# Edits to a minibinder against a cupin domain protein

Target, a cupin domain protein from Burkholderiaceae: MPLHEQTERADTRVFRDANAPVDYCGKGQIQMNDEDIPLANQKVVYKILLTTDDYAVAQTTVAPGGETQWHHHTHVKDRFLVVKGVLTVETRIAGRTVSRQVRDHYTVEPGVVHHVKNETAGDVVYIMVQSGGASDIVLA

Starting binder: NEKILEKIGEKYTIKELLDKVKEVIEKIKKNMVDGKPNEDDLIELINYGIVAFRKAETVQQKINIIKALILYGRGIKNVVDKVFDAVFEDVGKR

All structures and outcomes here are computed predictions, with no binding measurements behind them.

1. Binder K67, in helix 4, rests against target L50. What does K to E at position 67 do? Predicted binding is about the same, so the edit is set aside. E67 still touches target L50 and forms a salt bridge with target R16, suggesting that the side chain's carbon stem matters more than its positive charge.

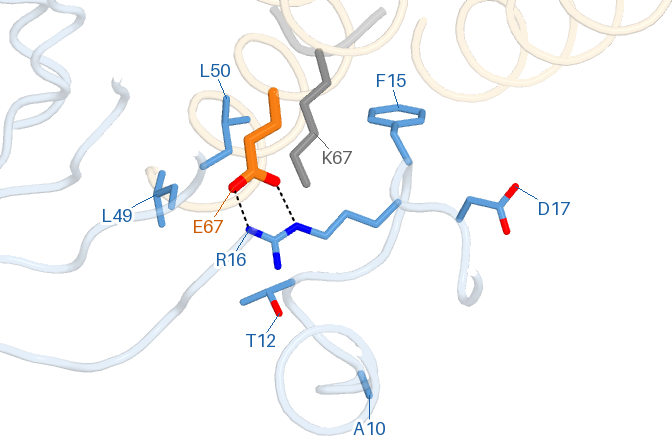
K to E at position 67, with the old side chain gray, the new one orange and target residues, including R16 and L50, blue. Only one of the repeated predictions is pictured each time, with dashes for its possible hydrogen bonds; the description keeps to bonds found in a majority of the models.

2. What follows from Q to V at position 60, a helix 4 site with no stable target contact? The predicted effect is neutral, and the starting design stays. The binder shifts, but valine finds no lasting partner either, which may explain the indifference.

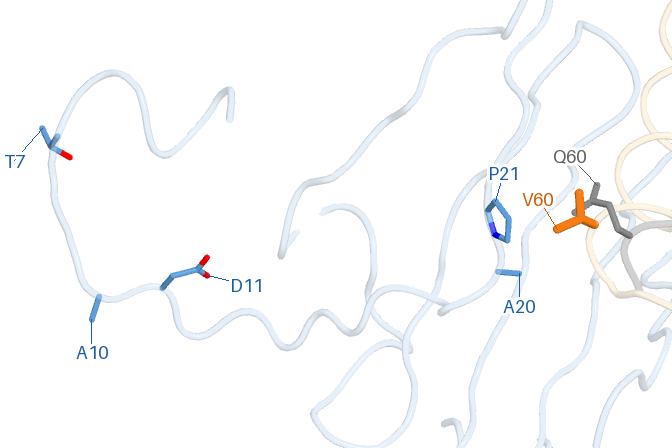
Q to V at position 60, near target T7, A10 and D11.

3. Binder I66, in helix 4, touches V129 on a target strand. How does I to M at position 66 fare? It brings a predicted loss and is dropped. M66 meets target I127 instead, and binder R74 loses its salt bridge to target D53, although new contacts appear elsewhere. Branched isoleucine probably fits this surface better than flexible methionine.

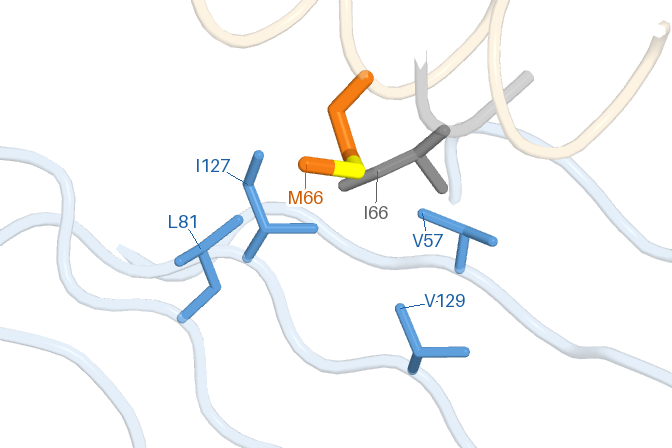
I to M at position 66, among target V57, L81, I127 and V129.

4. Binder K22, in helix 2, has no regular partner, while N64, in helix 4, grazes target V14 and F15. What comes of K to E at position 22 with N to E at position 64? The prediction hardly moves, and the mutant is not kept. Neither glutamate engages the target. In the shifted pose, binder M32 and P37 reach target Y24, apparently without net benefit.

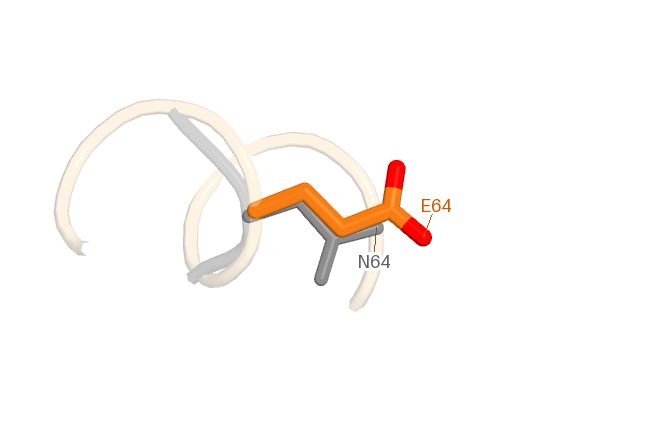
N to E at position 64, with the old binder overlaid on the new pose and no target residue close enough to draw.

5. Binder Q60 lacks a stable contact, and V80, in helix 5, lies against target Y55. What happens with Q to W at position 60 and V to Y at position 80? The predicted effect is strongly negative, and both edits are discarded. W60 finds no partner and Y80 still touches Y55, but binder I66 leaves target V129, and binder K67 and L71 leave target L50. Added bulk may displace helix 4, though neither edit can be singled out.

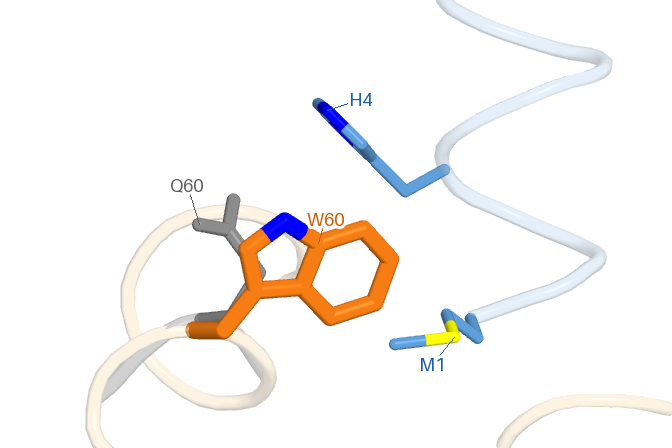
Q to W at position 60, near target M1 and H4, with the old binder overlaid on the new pose.

6. Binder D81, in helix 5, forms a salt bridge with target R79, while binder K22 is unengaged. How do K to E at position 22 and D to E at position 81 fare together? Predicted binding stays level, so the starting design remains. E81 preserves the bridge, as its charge would suggest, and E22 pairs with target R9, but the extra bridge yields no overall advantage.

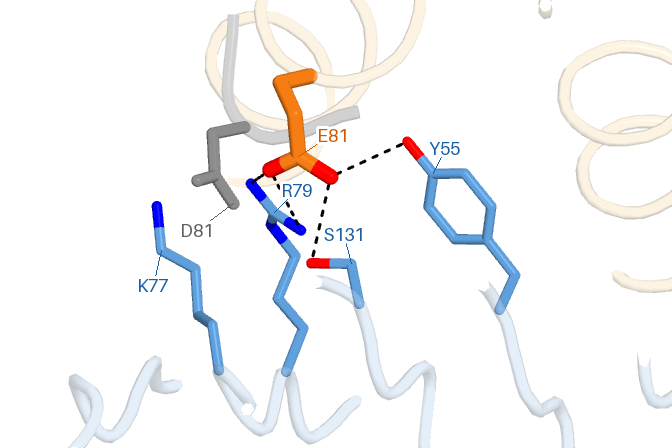
D to E at position 81, beside target Y55, K77 and R79.

7. Neither binder K22 nor V91, in helix 5, holds a target contact. What is the effect of K to Q at position 22 with V to F at position 91? There is no clear predicted change, and neither edit is retained. Q22 touches target V14 and hydrogen bonds to the backbone of target F15, while F91 stays free. The new bond may merely replace one with water.

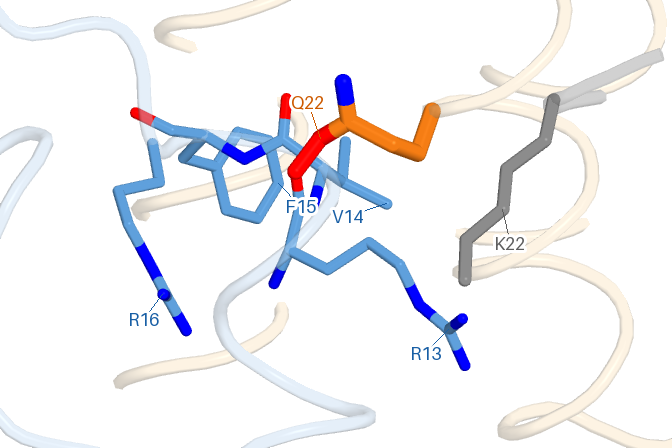
K to Q at position 22, beside target R13, V14, F15 and R16.

8. In helix 4, binder I63 sits against target L49 and I127, and binder K67 against target L50. What do I to S at position 63 and K to F at position 67 do? The mutant shows a predicted loss and is dropped. S63 hydrogen bonds to target Q59, and F67 covers target I30, L49 and L50, but binder I66 and L71 lose their contacts with target V129 and L50. Either the small polar serine or the bulky ring could be disturbing the hydrophobic fit.

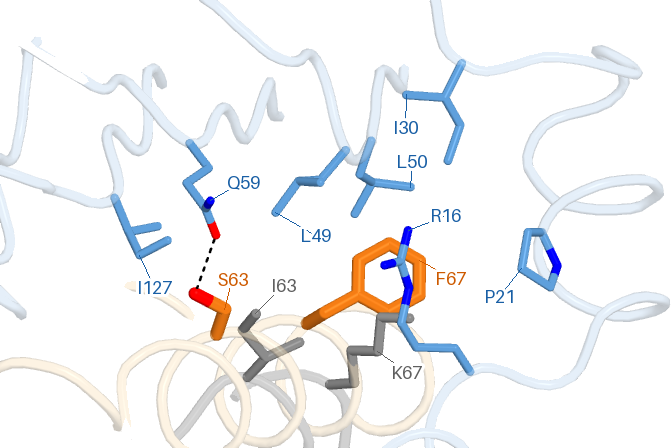
I to S at position 63 and K to F at position 67, with target I30, L49, L50, Q59 and I127.

9. Binder I25, in helix 2, touches target F15, and binder F84, in helix 5, touches target R79 and V129. What results from I to D at position 25 with F to D at position 84? A large predicted loss rules out the pair. No reliable bound arrangement emerges, so new contacts cannot be assigned. Placing short, charged side chains against nonpolar surfaces is probably costly, but each edit's share is unknown.

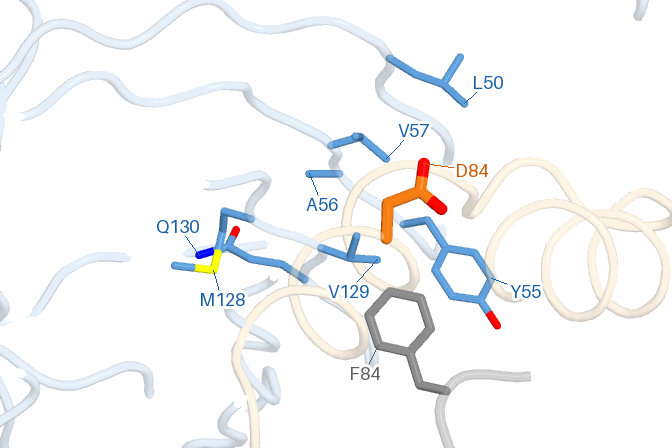
F to D at position 84, with the mutant overlaid on the earlier pose near target Y55, V57 and V129.

10. How does K to N at position 67 fare, given the lysine's contact with target L50? The predicted effect is negative, and lysine stays. N67 only brushes target L49 and L50, and binder I63, I66 and I70 lose their respective contacts with target L49, V129 and Y55, though others form. Since glutamate is tolerated, asparagine may be too short to offer enough nonpolar surface.

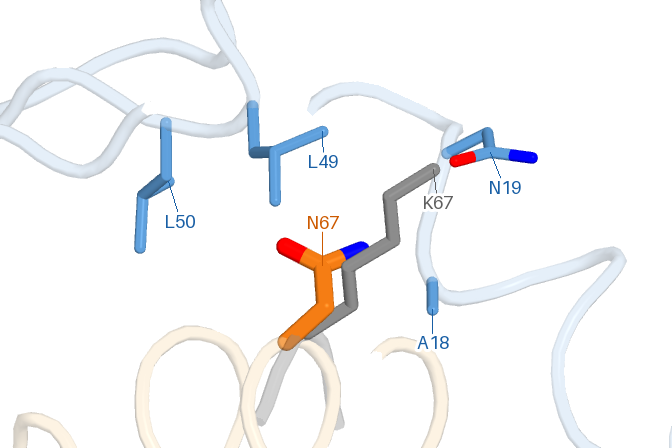
K to N at position 67, near target L49 and L50, with the old binder overlaid on the new pose.

11. Binder K22 has no lasting target partner. What does K to E at position 22 do alone? It gives a predicted gain, making this mutant the best design so far. The pose shifts, but E22 has no stable contact either, so direct contacts do not explain the result. The accompanying edits in mutants 4 and 6 may have offset its benefit.

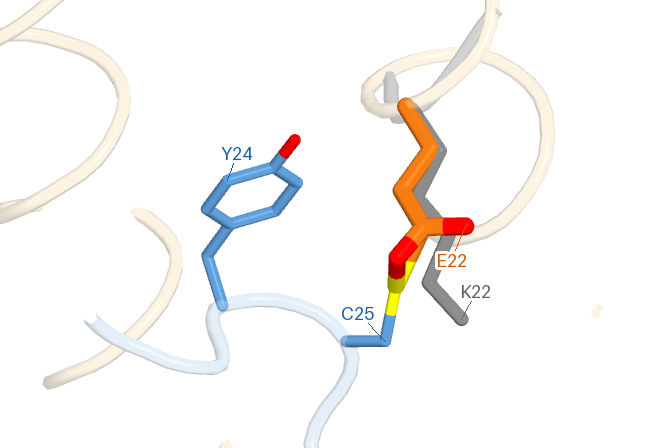
K to E at position 22, near target Y24 and C25, with the old binder overlaid on the new pose.

12. In the best design so far, K67 touches target M32, L49 and L50, while E26, in helix 2, is unengaged. What follows from E to L at position 26 with K to I at position 67? The result is a predicted loss, and neither edit is kept. L26 stays free and I67 meets target Y24, L49 and V57, but binder I63 and I66 part from target L49 and V129. Branching at 67 may fit poorly, although that edit is not tested alone.

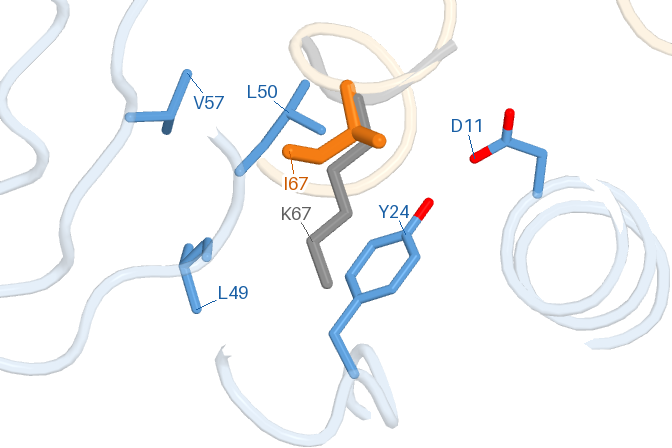
K to I at position 67, near target Y24, L49, L50 and V57, with the old binder overlaid on the new pose.

13. Binder V79, in helix 5, only skims target Y55. What does V to Q at position 79 bring? Its predicted effect is negative, so valine remains. Q79 holds no target contact, and salt bridges from binder R74 to target D53 and from binder D81 to target K77 disappear, despite new contacts elsewhere. Valine may help position its helix.

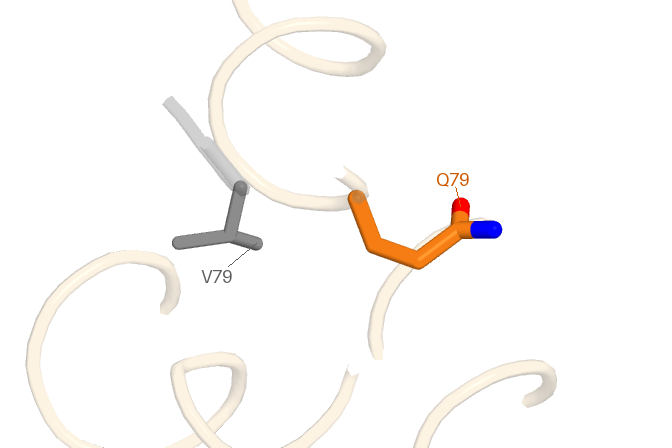
V to Q at position 79, with the old binder overlaid on the new pose and no target residue within drawing range.

14. Binder I4, in helix 1, has no regular target contact, whereas F88, in helix 5, lies on target L81 and H105. How do I to E at position 4 and F to L at position 88 fare? Together they produce a predicted loss and are discarded. L88 keeps H105 but loses L81, and several helix 4 contacts rearrange. Leucine may be too small to span both residues, though the edit at position 4 could also contribute.

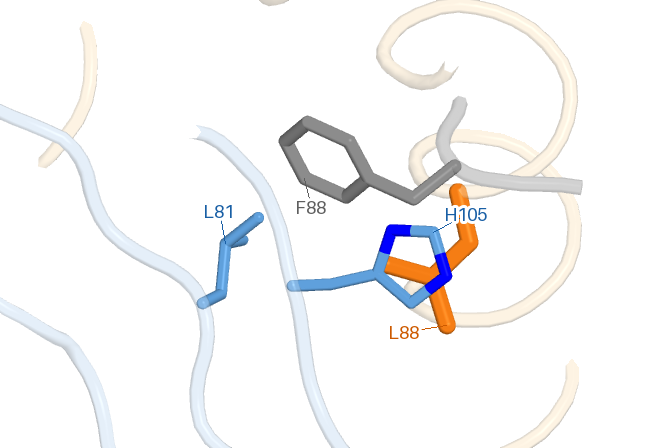
F to L at position 88, beside target L81 and H105, with the old binder overlaid on the new pose.

15. Binder I70, in helix 4, nestles against target L50 and Y55. What happens with I to N at position 70? The predicted effect is negative, leaving the best design so far unchanged. N70 retains Y55 but not L50, and binder R74 loses its bridge to target D54. A polar amide probably suits this hydrophobic patch less well.

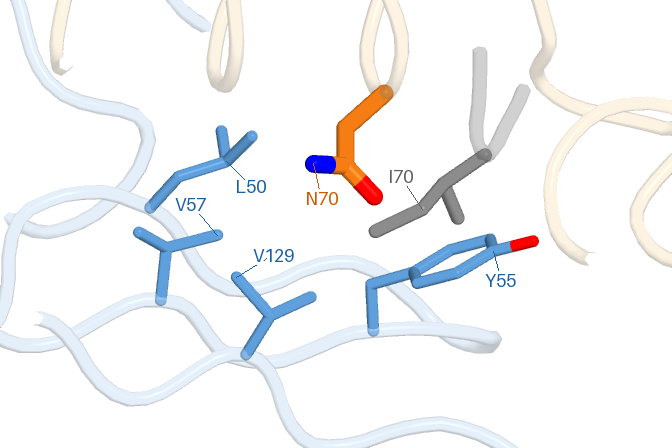
I to N at position 70, near target L50 and Y55, with the old binder overlaid on the new pose.

16. In the best design so far, neither E22, in helix 2, nor A68, in helix 4, keeps a target contact. What comes of E to T at position 22 with A to L at position 68? A large predicted gain follows, and both edits are kept. Neither new residue engages the target steadily, but binder I66 gains target V57, and binder K77 meets target D54 and makes a backbone hydrogen bond with target Y55. Binder R74 loses its bridges to target D53 and D54, as does binder D81 to target K77. The edits may reseat the helices indirectly, and neither can take sole credit.

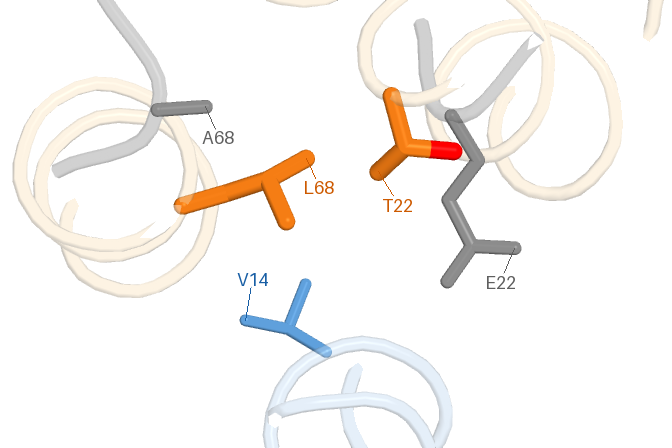
E to T at position 22 and A to L at position 68, with target V14 and the old binder overlaid on the new pose.

The best design overall is mutant 16, which differs from the start by T22 and L68 and shows a large predicted gain over it: NEKILEKIGEKYTIKELLDKVTEVIEKIKKNMVDGKPNEDDLIELINYGIVAFRKAETVQQKINIIKLLILYGRGIKNVVDKVFDAVFEDVGKR

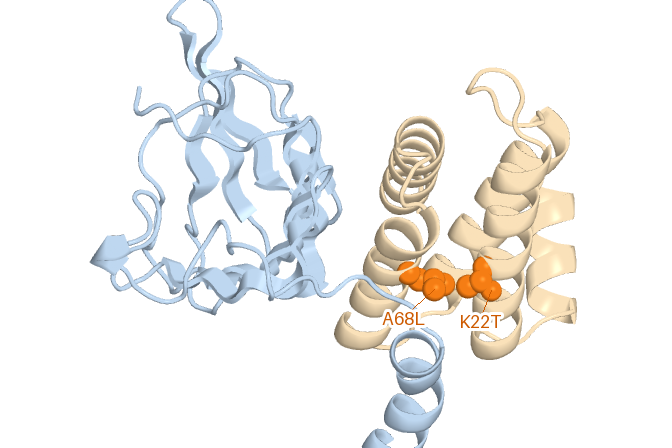
The final complex, with the target pale blue, the binder pale orange and side chains that differ from the start as orange spheres.

The predictions favor a binder that lays helices 4 and 5 across the target's largely hydrophobic strands. On helix 4, they favor branched nonpolar side chains: V59 on target V83, I63 on target L49 and I127, I66 on target V57 and V129, and I70 on target L50 and Y55. Binder L71 also touches target L50, where position 67 appears to need a long, flexible side chain. Aromatic rings cover the adjoining surface, with binder F53 on target L81, F84 on target Y55, R79 and V129, and F88 on target R79, L81 and H105. The acidic binder residues D81 and D85 pair with target R79, while binder K77 and V80 rest on target Y55.

Away from these contacts, the predictions favor keeping binder V79 and combining T22 with L68. They disfavor methionine at 66 and asparagine at 67 or 70. Less certainly, because the edits come in pairs, they disfavor aspartates at 25 and 84, bulky rings at 60 and 80, and smaller side chains at 63 or 88.